# Side-chain choices for a minibinder against a bacterial hemerythrin-like protein

The target, a bacterial hemerythrin-like domain-containing protein: MTAKRFVWDDSYSVKVPSIDEQHKKFFDITNQILDIIENTRSPDVKNSLILAVVELGRYALYHLSYEEECIFKFQCTECSDHPLSHDYYRKKVKEYLKQVRDKKTDIFVLAEEVAVFSREWLSKHIAAKDREYIPCMTRNKA

The starting minibinder, 63 residues long: MSEIAKALQAYLRRRARESGLSPEELVEEQKQILIYLKKNYSGDELEQLTSVVIQEVINLFDQ

Predicted structure:
Amino acid sequence: MTAKRFVWDDSYSVKVPSIDEQHKKFFDITNQILDIIENTRSPDVKNSLILAVVELGRYALYHLSYEEECIFKFQCTECSDHPLSHDYYRKKVKEYLKQVRDKKTDIFVLAEEVAVFSREWLSKHIAAKDREYIPCMTRNKA
Amino acid sequence: MSEIAKALQAYLRRRARESGLSPEELVEEQKQILIYLKKNYSGDELEQLTSVVIQEVINLFDQ
């Protein structure tokens, strides 16, 4: 049995529609990975799992940069350490992608770990670090 | 590394330097390349070519 899936509710909103949409998409990708794992463990889906992990990495790169650019654009000075939290996640994703390349890696074990870690990280990040920019971005109508 | 793998690596590095695409757009292009590779290659060759693409995605996180 794989991990629980994320289900969106309005408590996750950071009051910035574009960022909320990106958060929803990020969680959707983590759920898609878990759905693939739960439905089959045959070799036929190994490439689908690799593609999904790459897609998560792609989307993370996009989303984290988007938030950082908004924080910079709107001069949200209260968020000075926000990029450090993002750098932690970038480092983890980079390490995961290196493991995807390793022939000895069980992609089913790795992909589940990536999806669960990413979902938990983003949930905590939204609840803590992303809250810091709400006043600034709301004031600027981001 | 095979000649095809070397050509793919050189292509991906040139795209990253010269395309004007964002890192996000380059990774999306690289995802489409992975889909193509799965359709057209198998076995050790698919594994090698896939590894090249994933390494170039990893390199984008360093930019």

The site is helical. The target offers hydrophobic side chains (I50, L51, V54, L61, Y62, V93, L97, V100) among charged ones (E55, R58, R90, K94, K98, R101), and the binder meets them with its second and third helices. Every structure and binding outcome here is computed rather than measured.

## Around target L61 and R101

The E24I+S51Q mutant is predicted to have lower affinity than the starting design. Binder E24 rests against target Y62, and isoleucine reaches L61 as well. Glutamine at 51 still hydrogen-bonds to target R101, through a backbone atom, and also packs against it. Meanwhile, binder K31 ends up near target R58. That repulsion may contribute, but neither mutation can be blamed alone.

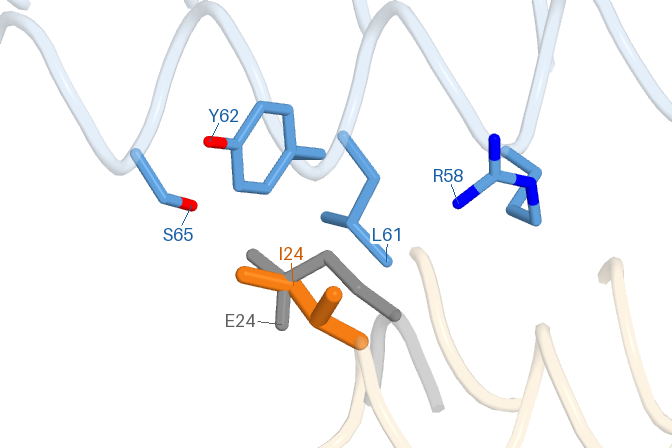
E24I beside target R58, L61, Y62 and S65, with the old side chain gray, the new one orange and target residues blue. The close-ups each come from a single predicted structure, whose polar contacts are dashed; some don't hold up in repeat predictions, and the text doesn't count them.

In the prediction, I58Y+F61W appears to compromise binding severely. Binder I58 lies against target K94, L97 and K98, while F61 covers target G57, L61, R90, V93 and L97. With both enlarged, the binder cannot be placed reliably, possibly because the rings need more room than this surface offers.

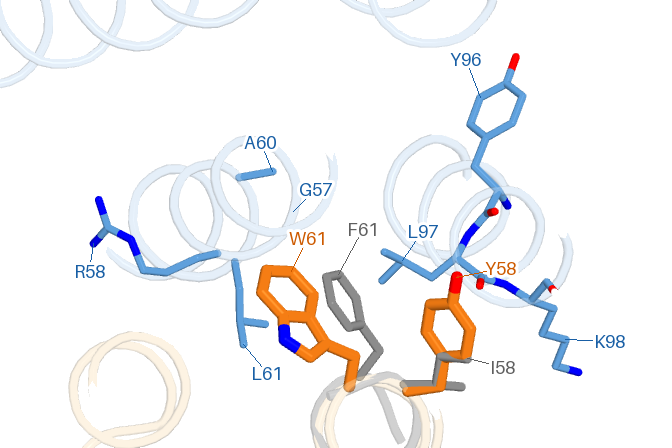
I58Y+F61W laid onto the earlier pose, with target G57, L61, L97 and K98.

Predicted affinity improves after binder Q55E. The glutamine hydrogen-bonds to target R101 and packs against it, whereas glutamate makes a salt bridge. The two are almost the same size, so charge pairing is the likely benefit. Q55E is carried forward.

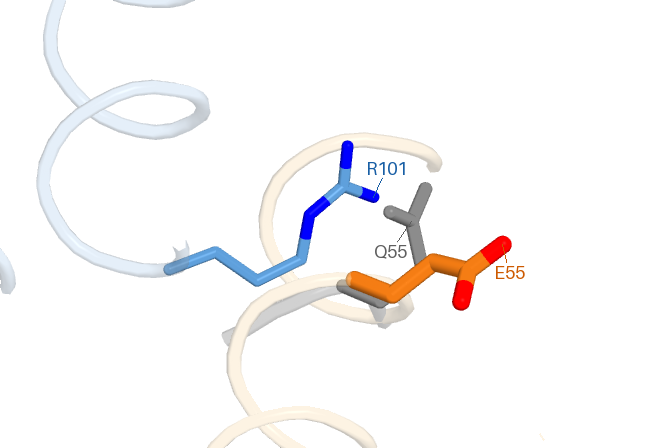
Binder Q55E with target R101.

## Helix 2 near target L51

The K38M mutant is predicted to perform better than the best design so far. Lysine touches only target N47, while methionine keeps that contact and adds I50 and L51. A flexible, uncharged side chain probably suits these hydrophobic neighbours better. K38M is kept too.

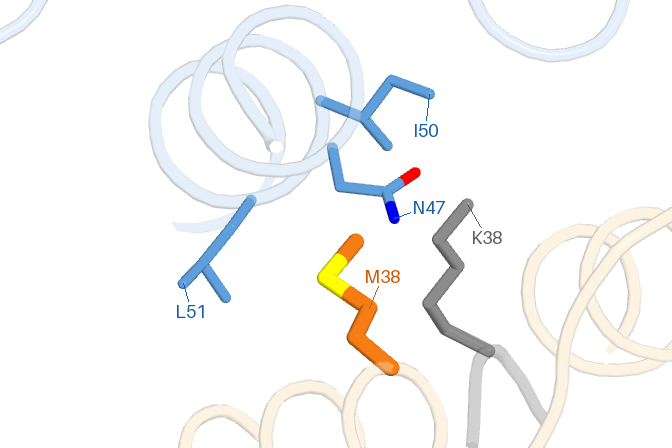
K38M with target N47, I50 and L51.

K31R is modelled as an affinity-neutral mutation. Arginine still leans on target E55, but loses both the lysine's salt bridge to it and an unfavorable approach to target K25. Those effects may cancel, and the binder keeps K31.

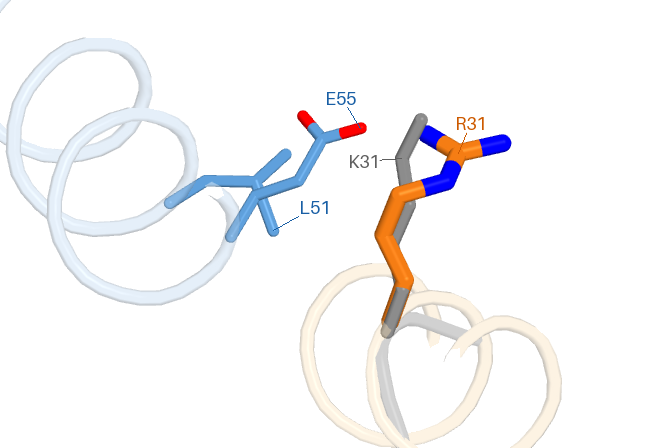
K31R with target L51 and E55.

## The two ends of helix 3

In the model, F61E appears to be neutral. The ring's packing on target L61, R90, V93 and L97 gives way to a hydrogen bond with S65. Binder L60 also leaves target L61, and binder D62 loses its salt bridge to target K94. The contacts don't explain why this costs so little. F61 stays.

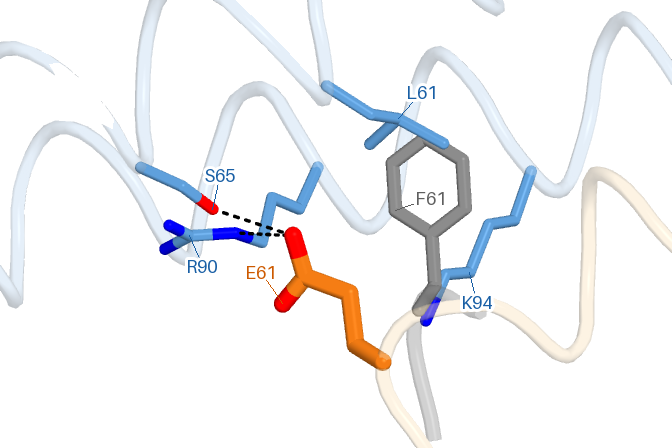
F61E, with the old binder laid onto the new pose, beside target L61, S65, R90 and K94.

Computed affinity is about unchanged after E47D. Glutamate only grazes target K103, and the shorter aspartate finds no lasting partner, so there is probably little to lose. The mutation is not kept.

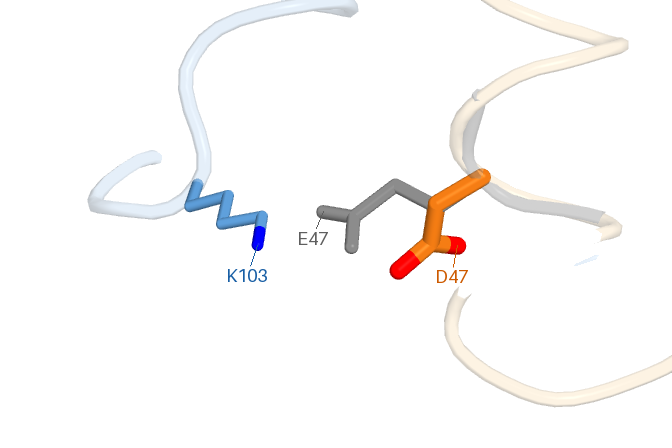
E47D with target K103.

## Around target R58, Y62 and R101

The V27W mutant is expected to bind worse than the best design so far. Valine sits against target R58 and Y62; tryptophan instead spreads over V54, E55 and R58. Nearby, binder P23 comes off target Y62, binder Q30 loses its hydrogen bond to target R58, and binder K31 stops packing on target E55. The large ring seems to gain contacts at its neighbours' expense.

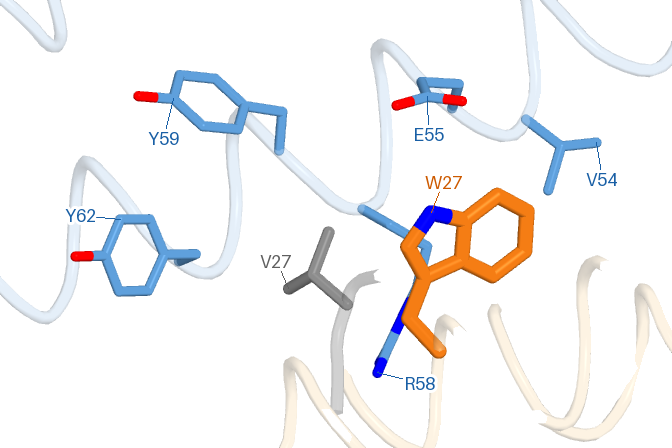
V27W with target V54, E55, R58, Y59 and Y62.

E24G is a neutral mutation for predicted affinity and is not carried forward. Glycine retains only a trace of the glutamate's contact with target Y62, suggesting that this side chain contributes little on balance.

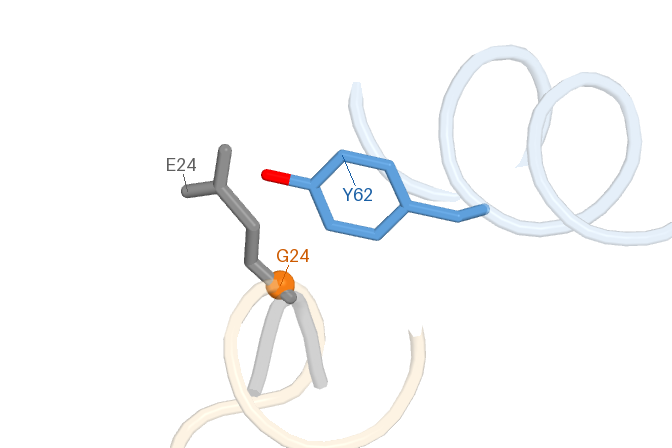
E24G with target Y62.

Binder E55D also appears neutral in the prediction. Aspartate preserves the salt bridge to target R101 and packs against it, so the charge seems to matter more than the reach. Glutamate stays.

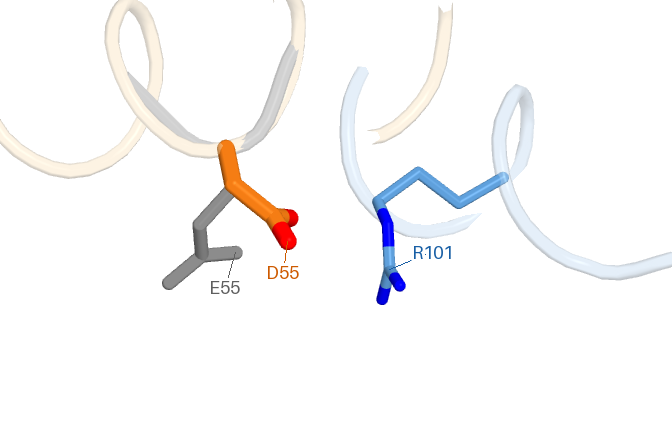
Binder E55D with target R101.

## The middle of the interface

Predicted affinity falls sharply after V57K. Binder V57 rests on target R58, and the mutant yields no dependable binding arrangement. Putting a long, positive side chain beside an arginine could cause both crowding and repulsion.

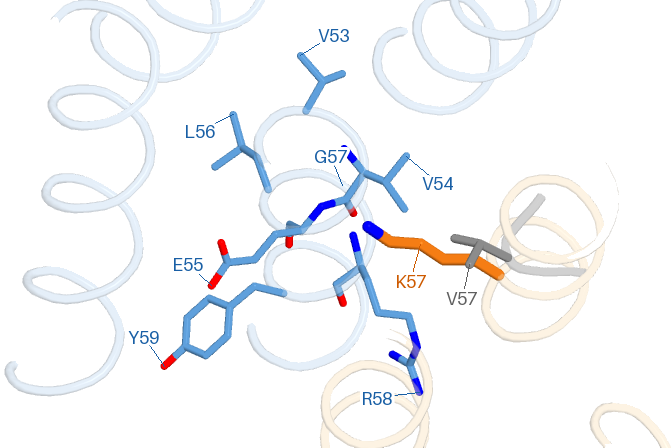
V57K laid onto the earlier pose, with target V54, E55, G57 and R58.

The F61N mutant is computed to perform on a par with the best design so far. Asparagine merely brushes target L61, R90 and K94, and binder D62 loses its salt bridge. However, binder D44 pairs with target K103, binder V57 reaches target L97, and binder I58 gains a backbone hydrogen bond to target K94. These may make up for the missing ring. Again, F61 stays.

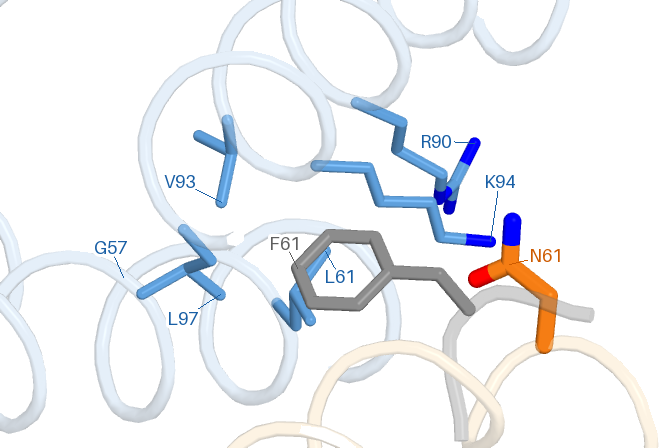
F61N with target L61, R90, V93, K94 and L97.

P23A+K31F is predicted to be a strongly affinity-reducing pair. Proline's contact with target Y62 becomes a faint one between alanine and target L61. Phenylalanine covers target L51, V54, E55 and R58 but cannot replace the lysine's salt bridge to target E55. Along the helix, binder E24, V27 and E28 gain contacts, while V27, Q30 and L34 lose theirs with target Y62, R58 and L51, respectively. Helix 2 may sit less well, though the two mutations' effects can't be separated.

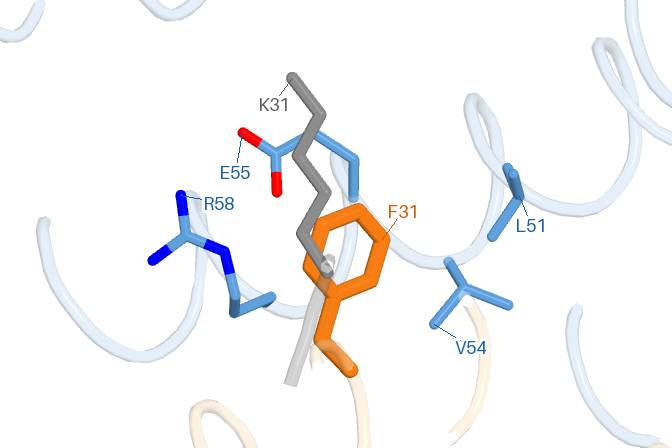
K31F with target L51, V54, E55 and R58.

On its own, I58Y appears to compromise modelled binding severely. Isoleucine fits against target K94, L97 and K98, whereas tyrosine leaves no trustworthy pose, perhaps because it is too bulky. This could account for the earlier I58Y+F61W result, leaving the effect of F61W unknown.

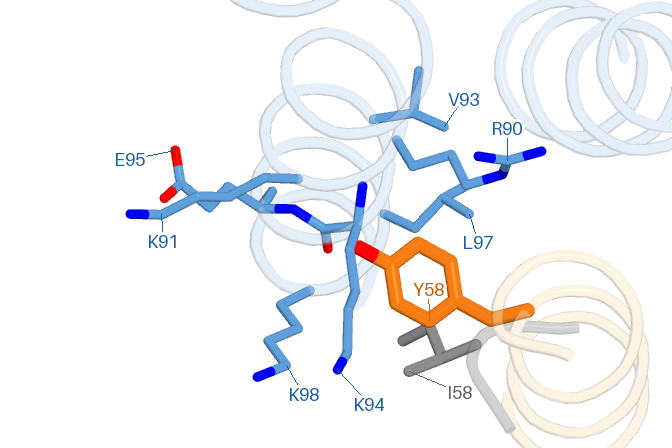
I58Y laid onto the earlier pose, with target V93, K94, L97 and K98.

Expected affinity is greatly reduced after V27E. Glutamate still touches target R58, but forms no salt bridge and loses the valine's contact with Y62. Binder K31 and L60 also stop packing on target E55 and L61, respectively. Partly burying an unpaired charge is a plausible cost. Taken with V27W, this suggests the position suits a compact hydrophobic residue.

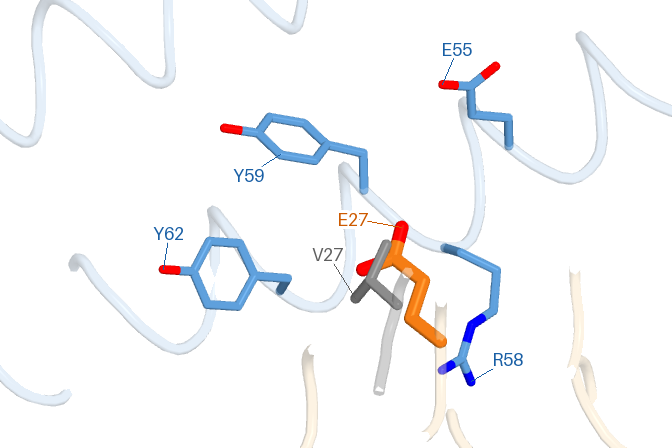
V27E with target E55, R58, Y59 and Y62.

## The rims near target K103 and Y62

The S51E mutant is predicted to roughly match the best design so far. Serine's hydrogen bond to target R101 is replaced by glancing contacts with R101 and K103, while binder I58 gains packing on R101. The added charge finds no firm partner, and S51 stays.

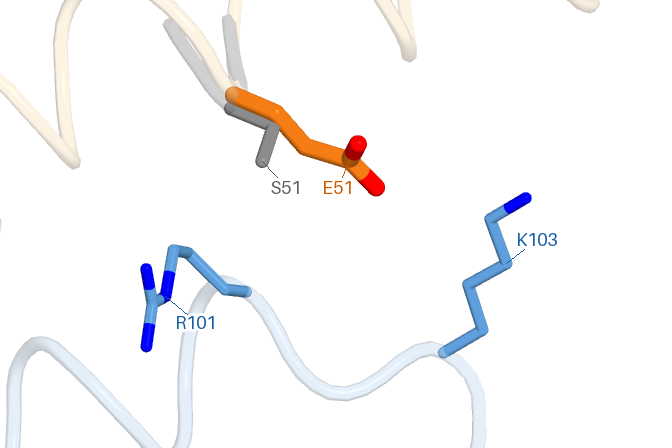
S51E with target R101 and K103.

E24A+E47S is computed to be an affinity-enhancing pair. Alanine packs on target L61 as well as Y62, and serine gives up a marginal contact with target K103. Binder E28 now forms a salt bridge with target R58, though it also approaches the like-charged target E55. Binder P23 and V27 leave target Y62, and binder Q30 loses its hydrogen bond to target R58. Small, helix-favoring alanine may let helix 2 settle differently, but neither mutation is tested alone. Both are carried forward.

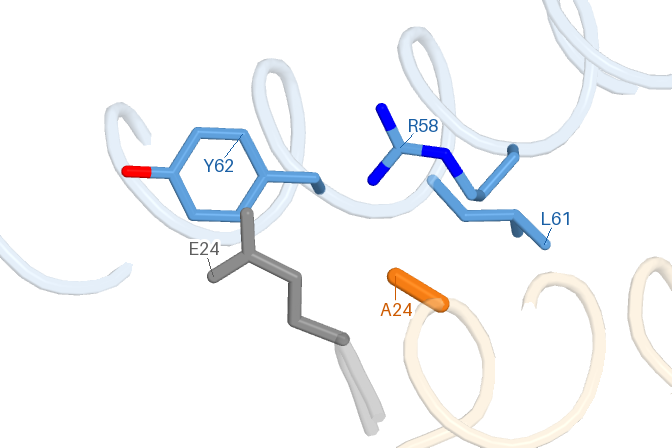
E24A, with the old binder laid onto the new pose, beside target R58, L61 and Y62.

Binder L46V+E55D appears neutral in the model and is not kept. Valine drops the leucine's slight contact with target N47, while aspartate holds the salt bridge to target R101. Binder S51 loses its hydrogen bonds to that arginine and binder I54 leaves target L97, at little apparent cost.

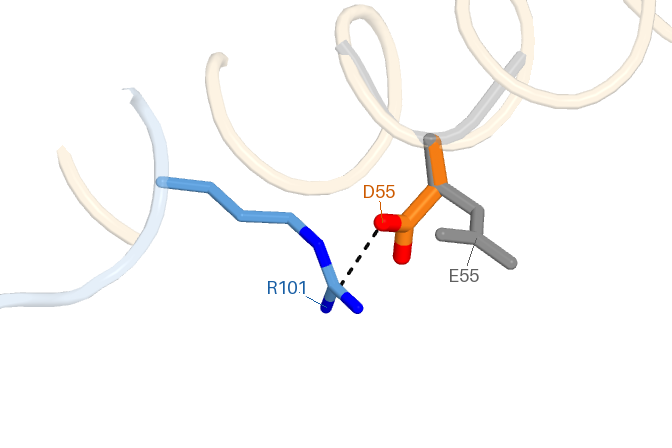
Binder E55D, from L46V+E55D, with target R101.

Predicted affinity is essentially unchanged after A24G. Alanine's packing on target L61 and Y62 dwindles to light contact with R58 and L61, so the methyl group's own contacts are probably not decisive. A24 stays.

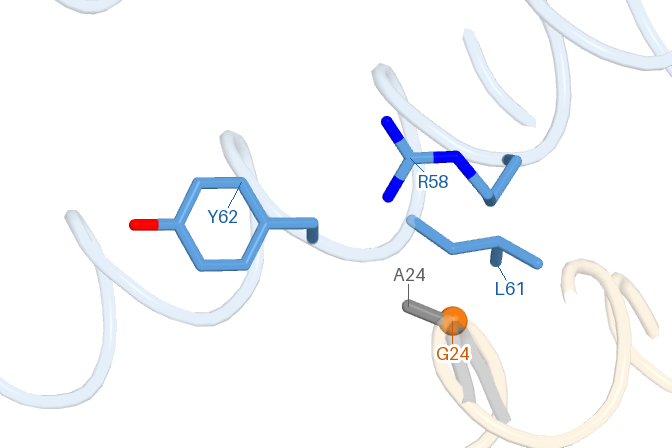
A24G with target R58, L61 and Y62.

## The whole interface

The best design overall is E24A+K38M+E47S+Q55E. It is predicted to bind far better than the start, with a confidently modelled interface.

Its sequence: MSEIAKALQAYLRRRARESGLSPAELVEEQKQILIYLMKNYSGDELSQLTSVVIEEVINLFDQ

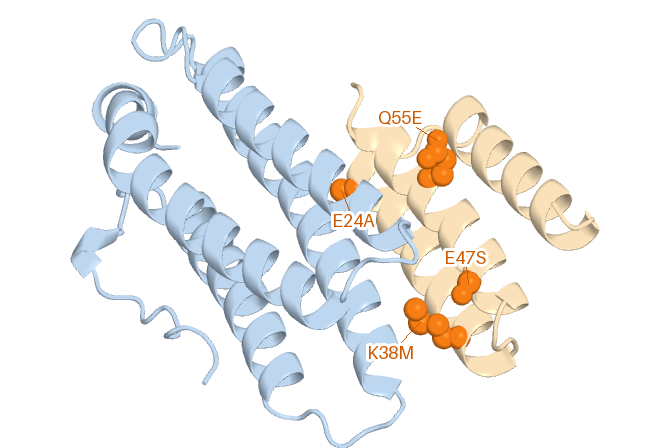
The final complex, target pale blue and binder pale orange, with the side chains changed by E24A+K38M+E47S+Q55E as orange spheres.

On helix 2, the predictions favor a compact hydrophobic residue at 27 against target R58, and methionine at 38 against target I50 and L51. Binder L34 and I35 pack alongside, though neither is varied. At 31, lysine or arginine serves opposite target E55. Alanine at 24 is favored together with serine at 47, and glycine at 24 does about as well.

On helix 3, they favor an acid of either length at 55 to pair with target R101, with valine kept at 57 and isoleucine at 58. Binder F61 makes broad contact yet tolerates glutamate or asparagine, so extensive contact alone does not make a residue essential.

The mutations to avoid, by these predictions, are tryptophan or glutamate at binder position 27, lysine at 57 and tyrosine at 58, along with the pairs E24I+S51Q and P23A+K31F.